The target is the laminin IV type A domain of mouse laminin subunit alpha-3.

Target sequence: HKQRAKFVDMMGWRLETADGVDVPVSFNPGSNSMVADLQELPPSVHSASWVAPPSYLGDKVSSYGGYLTYHAKSFGLPGDMVLLGKQPDVQLTGQHMSLIHKEPSDPRPDRLHHGRVQVIEGNFRHEGSSAPVSREELMTVLSRLERLHIRGLHFTETQRLTLGEVGLEEASDTGSGPRAHLVEM

Starting minibinder sequence: GKEELKREARERIKRAERIVDAAYMKEKKKLRKKVEKFAKKEGLSPEEAQELFNMANTKLMGKFRRILIAIVDRIKAELRAAL

This is the structural model for those sequences.
Amino acid sequence: HKQRAKFVDMMGWRLETADGVDVPVSFNPGSNSMVADLQELPPSVHSASWVAPPSYLGDKVSSYGGYLTYHAKSFGLPGDMVLLGKQPDVQLTGQHMSLIHKEPSDPRPDRLHHGRVQVIEGNFRHEGSSAPVSREELMTVLSRLERLHIRGLHFTETQRLTLGEVGLEEASDTGSGPRAHLVEM
Amino acid sequence: GKEELKREARERIKRAERIVDAAYMKEKKKLRKKVEKFAKKEGLSPEEAQELFNMANTKLMGKFRRILIAIVDRIKAELRAAL
Repeated sequence: HKQRAKFVDMMGWRLETADGVDVPVSFNPGSNSMVADLQELPPSVHSASWVAPPSYLGDKVSSYGGYLTYHAKSFGLPGDMVLLGKQPDVQLTGQHMSLIHKEPSDPRPDRLHHGRVQVIEGNFRHEGSSAPVSREELMTVLSRLERLHIRGLHFTETQRLTLGEVGLEEASDTGSGPRAHLVEM
Repeated sequence: GKEELKREARERIKRAERIVDAAYMKEKKKLRKKVEKFAKKEGLSPEEAQELFNMANTKLMGKFRRILIAIVDRIKAELRAAL
């Protein structure tokens, strides 16, 4: 029976367009989620990603084999939201490599999407080339993770986005592991 | 060469983005006037008028975004054919 602690830290997540422009976000403590209002963005914005705060970055080798999970929702007028083109759902960047993951199913408008990806090489591809990822390459990225992105914008005519409960599983030592690992932070 | 074609395609895309964004802003201004006129006629509160505008503007933005996607897709297809 393998034990993994789930790390969740929603404070500090932000939303960024492909051009690097920050979209204002607010925190909803009731749902432990970040909320972004997209109504002031121009039409040229067709890509936006949630950007993880530093607490998800750095040495994340202990997350190999565990799951990255999240809850995401796109709000808008029923029937008017049309899926945008293919884009990665999750992106891990570190040490000059960028690895992408595409969820097997598309989200649905106005429905809470439960994202879940096991952090193993078979679930990622190199950005651009879509080449297979080796375990060594994934471990290299995880050893000094510099960016973690989760796709935000999925549909035309989206009014609002939420992202919540972004959980990153981390391996713990045997059940007797000391709490000192938590304090070393 | 190939790198010049790619650069030219990127420039065409950026130009299209600026043109579409400008057209959207013009139509957004017209939309705001229409919503204000309707709100006055129907006696809507400022909050109700803003919500109506937000809903209509979301549809307008989506329309222009779809137009831009089509333009960008065409430019990318032309580039692929030339490479």

All structures and binding changes described here are computed predictions, not laboratory measurements.

The first variant applies E17T+M55V+K59S+R65W to the starting design, which remains the parent until a variant outranks it. Binder E17 rests on target S44, M55 grazes L77 and Q159, K59 forms a salt bridge with D80, and R65 hydrogen-bonds to the backbone of P43 and V45. The variant ranks worse. It has no reliable pose, but losing the salt bridge and the arginine's hydrogen bonds plausibly contributes.

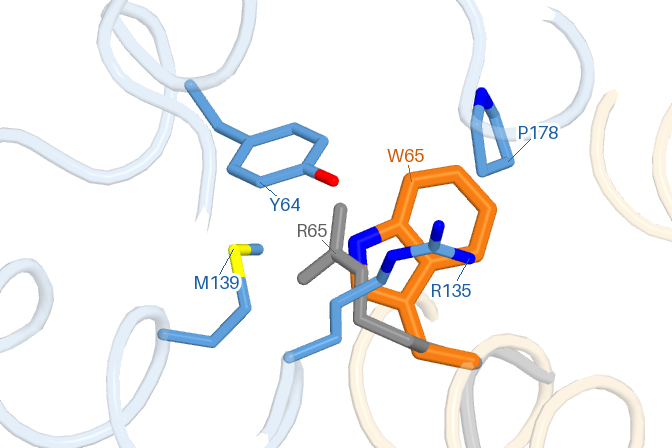
R65W is shown with target Y64, R135, M139 and P178 and the parent superposed (old side chain gray, new side chain orange, target residues blue). Each close-up shows one of several predicted models, with close polar atoms joined by dashes; only those that persist from model to model count as bonds in the text.

E17H+K37A changes two positions on binder helix 1: E17, against target S44, and K37, which has no lasting target contact. Binding is predicted to be weaker. The binder's placement is uncertain, so contacts cannot explain why.

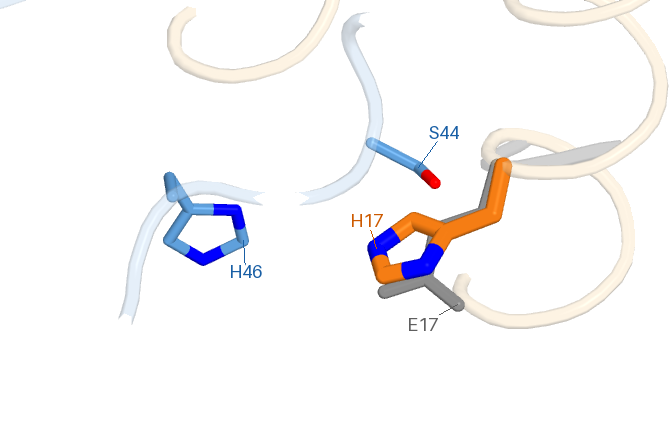
E17H is shown with target S44 and H46.

In E17T+N54D+L68Q+I69Y, the original binder E17 and L68 both touch target S44, N54 lies against Q39, and I69 brushes L84. This variant is expected to be a weaker binder. No dependable pose emerges; a polar replacement for L68 and a bulky one for I69 may both fit poorly.

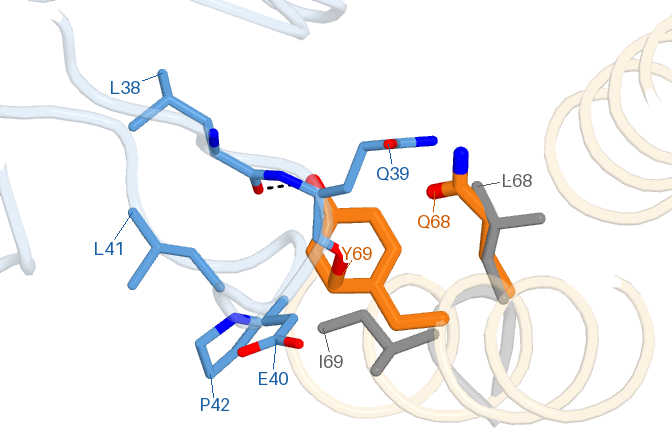
I69Y and L68Q are shown with target L38 through P42, the parent superposed.

D21L+R65Q replaces binder D21, which hydrogen-bonds to the side chain and backbone of target S44, and binder R65, which bonds to the same loop. It ranks worse than the parent. Its pose is unresolved, perhaps because leucine cannot make side-chain hydrogen bonds and glutamine lacks arginine's reach.

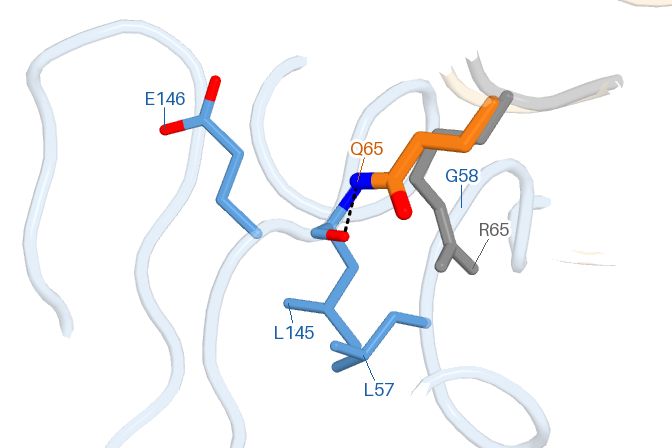
R65Q is shown with target L57, G58, L145 and E146, the parent superposed.

D21I+I69M alters the same aspartate, along with the binder isoleucine at the edge of target L84. The variant is predicted to bind more weakly. It cannot be placed with confidence, and the lost bonds to target S44 are a likely, though not isolated, cause.

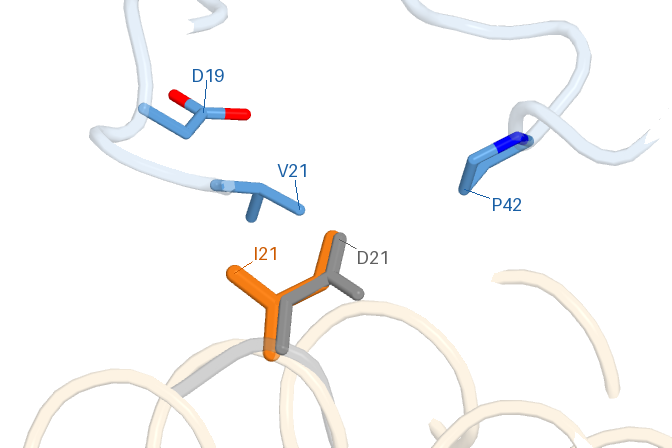
D21I is shown with target D19, V21 and P42, the parent superposed.

N54Q+T58K lies on binder helix 2, where N54 meets target Q39 and T58 sits against target E157 and Q159. The pair ranks worse. No clear pose results. Although lysine could pair with E157, longer side chains may be hard to accommodate here.

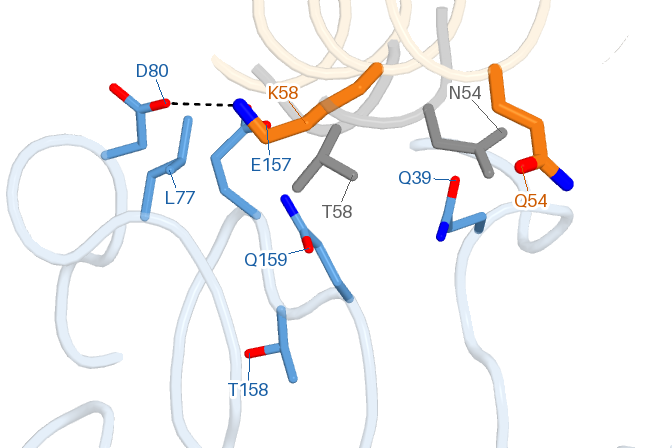
T58K and N54Q are shown with target Q39, L77, D80, E157 and Q159.

E17H+V72E changes binder E17, beside target S44, and binder V72, which makes no consistent contact. The variant ranks far better and becomes the parent. H17 still rests on S44, while E72 gains a hydrogen bond to target H46. Binder T58 also bonds to target Q159, and binder M61 reaches target P42. The H46 bond may anchor a further part of the loop, although neither mutation is tested alone.

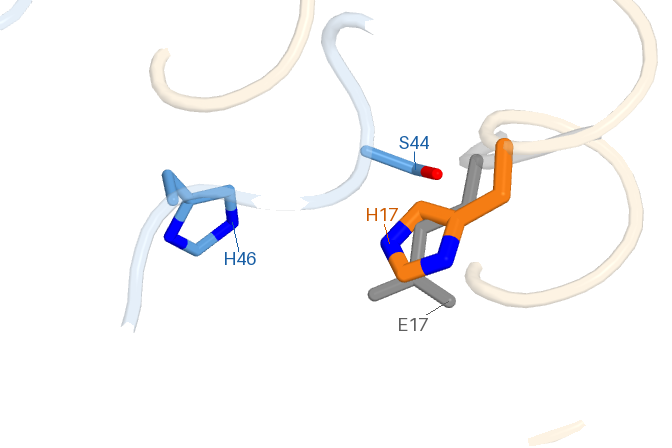
E17H is shown with target S44 and H46.

H17Q+I69T replaces binder H17, on target S44, and binder I69, which now lies against target H46. Predicted binding is far weaker. With no trustworthy pose, lost packing from the histidine ring or the isoleucine is only a possible explanation.

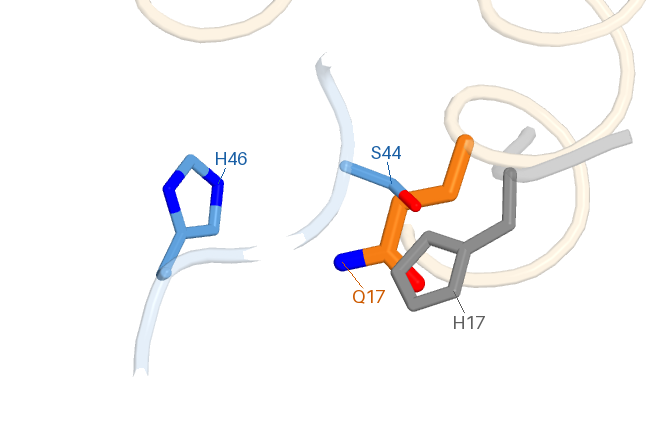
H17Q is shown with target S44 and H46.

R15E+K76E reverses two binder charges, neither in steady contact with the target. The ranking is essentially unchanged, and the parent is retained. Both glutamates also stay clear of the target, which probably explains the tolerance despite small contact changes elsewhere.

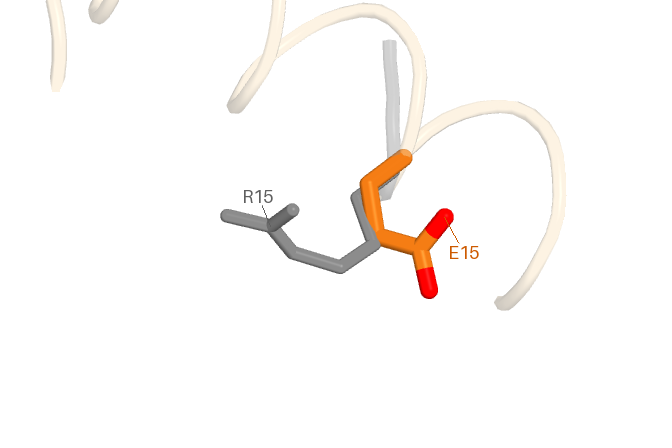
R15E is shown, with no target residue near enough to draw.

K37A+M61V changes binder K37, outside the interface, and M61, which lies on target P42 and P43. This variant is predicted to bind more tightly and is carried forward. V61 only skims target L41 and P43, while binder R65 gains hydrogen bonds to the backbone of P42 and P43. The smaller side chain may give the arginine room, though a contribution from K37A cannot be excluded.

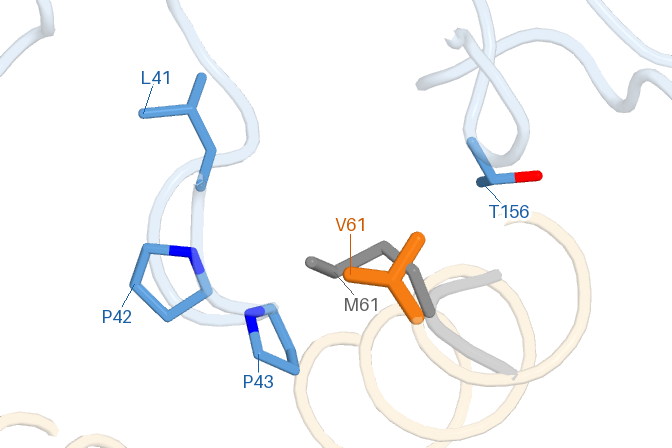
M61V is shown with target L41, P42, P43 and T156.

Of the binder residues changed in K6E+K34E+F64L+A70P, only F64 touches the target, at P43. The variant ranks slightly better and becomes the parent. L64 keeps that contact and binder V20 joins it, but R65 loses its recently gained backbone bonds. These contacts do not clearly explain the small gain, and proline would ordinarily strain a helix.

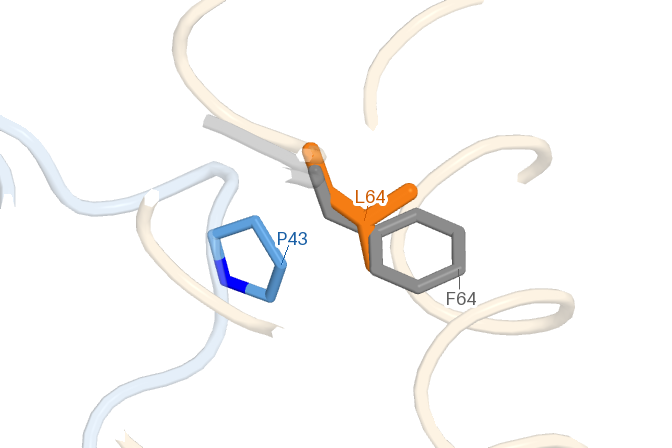
F64L is shown with target P43.

K26I+M55L+R65M+E72V alters binder K26, which has no steady contact, and M55, which touches target L77. It also replaces R65, now bonded to the backbone of target V45 and T156, and E72, the partner of target H46. A far weaker binder is expected. The pose is uncertain, plausibly because methionine and valine cannot supply those hydrogen bonds.

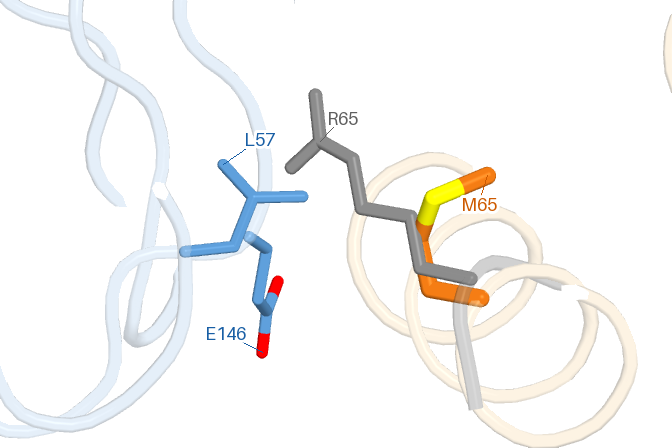
R65M is shown with target L57 and E146, the parent superposed.

K59Y+V61L+R65M+E72N replaces the same arginine and glutamate, plus binder K59, now on target L77, and V61, near target L41 and P43. It ranks far worse. No reliable placement is found. Asparagine can hydrogen-bond, but it is shorter than glutamate and uncharged, and the loss of R65 may matter regardless.

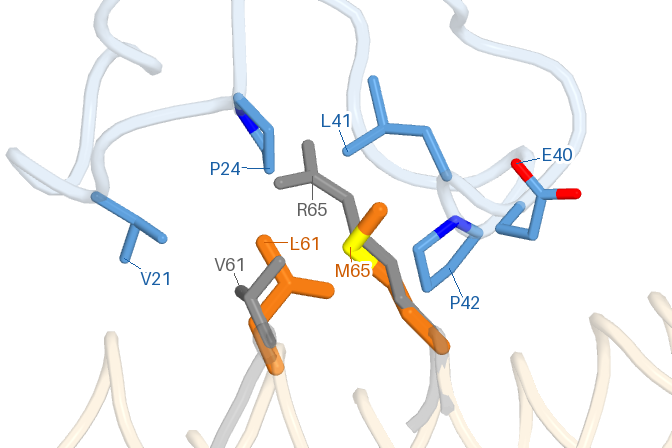
R65M and V61L are shown with target V21, P24, E40, L41 and P42, the parent superposed.

G1S+H17E+V61R+E72V changes the binder's noncontacting first residue, H17 on target S44, V61 beside target L41 and P43, and E72 on target H46. The variant is predicted to bind far more weakly. In a shifted pose, R61 bonds to the backbone of L41 and P42 and forms a salt bridge with target E157. E17 still touches S44, but V72 makes no steady contact, and binder M55 and T58 leave target L77. The arginine's new bonds apparently fail to offset these losses.

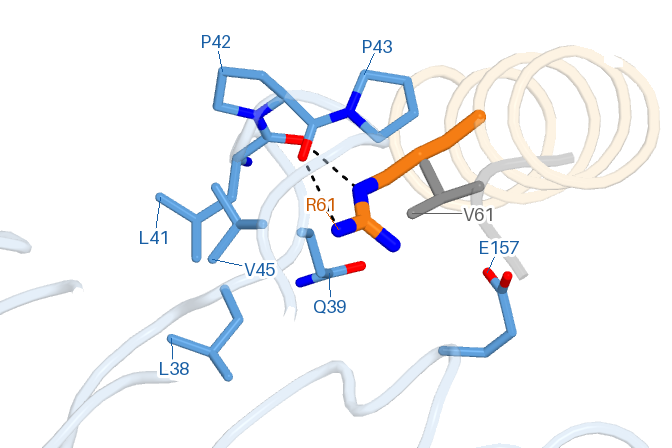
V61R is shown with target L41, P42, P43 and E157.

In D21Y+G62Q+R65T+I69L, the original binder D21 bonds to target S44, G62 grazes T156 and E157, R65 bonds to V45 and T156, and I69 leans on H46. The combination ranks worse. The binder adopts a different pose, with Y21 against target V61, S62 and A171, and the other new residues on a patch comprising target R135, E136, M139 and T140. Removing two polar anchors probably releases the original site.

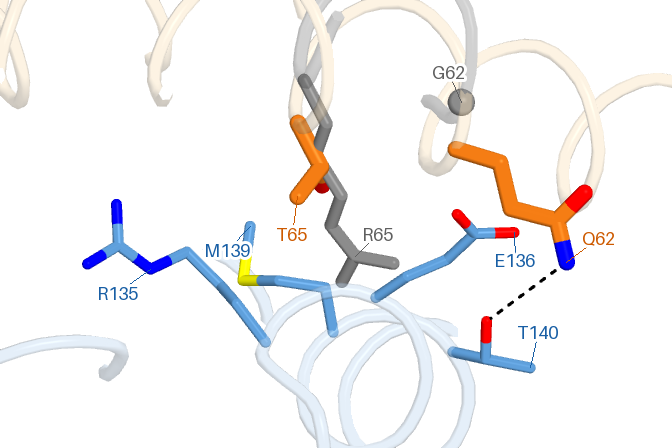
R65T and G62Q are shown with target R135, E136, M139 and T140, the parent superposed.

L68W+I69N replaces neighbouring binder residues that lie against target S44 and H46, respectively. The expected result is a far weaker binder. N69 still touches H46, but W68 has no stable contact, binder R65 loses its packing against H46, and binder T58 loses its bond to target Q159. Tryptophan may be too large for this position, and asparagine too polar for the next.

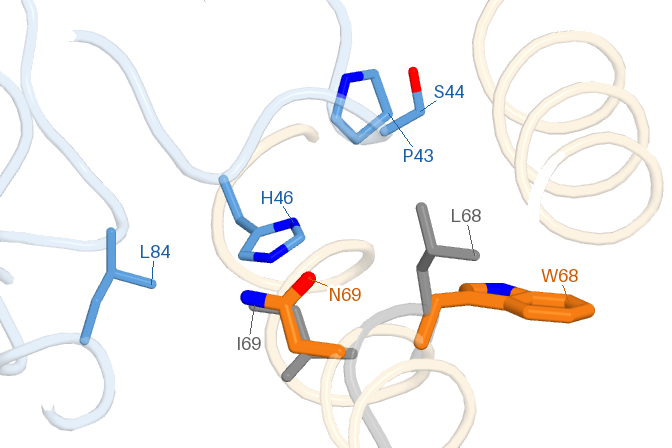
I69N and L68W are shown with target P43, S44, H46 and L84.

The best design overall carries K6E+E17H+K34E+K37A+M61V+F64L+A70P+V72E. It ranks far better than the starting design, and its interface is predicted with confidence.

Final sequence: GKEELEREARERIKRAHRIVDAAYMKEKKKLRKEVEAFAKKEGLSPEEAQELFNMANTKLVGKLRRILIPIEDRIKAELRAAL

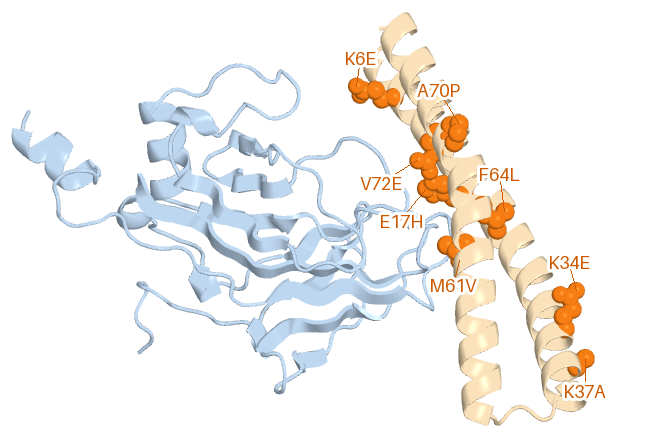
The final complex is shown with the target pale blue, the binder pale orange and side chains that differ from the start as orange spheres.

The predictions favor a binder that holds the target's Q39 to H46 loop with hydrogen bonds surrounded by close packing. The main polar anchors appear to be aspartate at binder position 21 for target S44, arginine at 65 for the backbone of V45 and T156, and glutamate at 72 for H46. Around them, the favored packing comes from binder H17 and L68 on target S44, I69 on H46, and V20, Y24 and L64 on P43, with a compact valine at 61. At the margins, binder K28 and R66 pair with target E40 and E157, respectively. Binder N54, N57 and T58 engage target Q39, T58 also bonds to target Q159, and binder M55 and K59 cover target L77.

The predictions disfavor combinations that remove D21, R65 or E72, lengthen positions 54 and 58, or place bulky or polar residues at 68 and 69, whereas the charge reversals tried away from the interface are tolerated. Because every variant combines mutations, these preferences for individual positions remain inferences.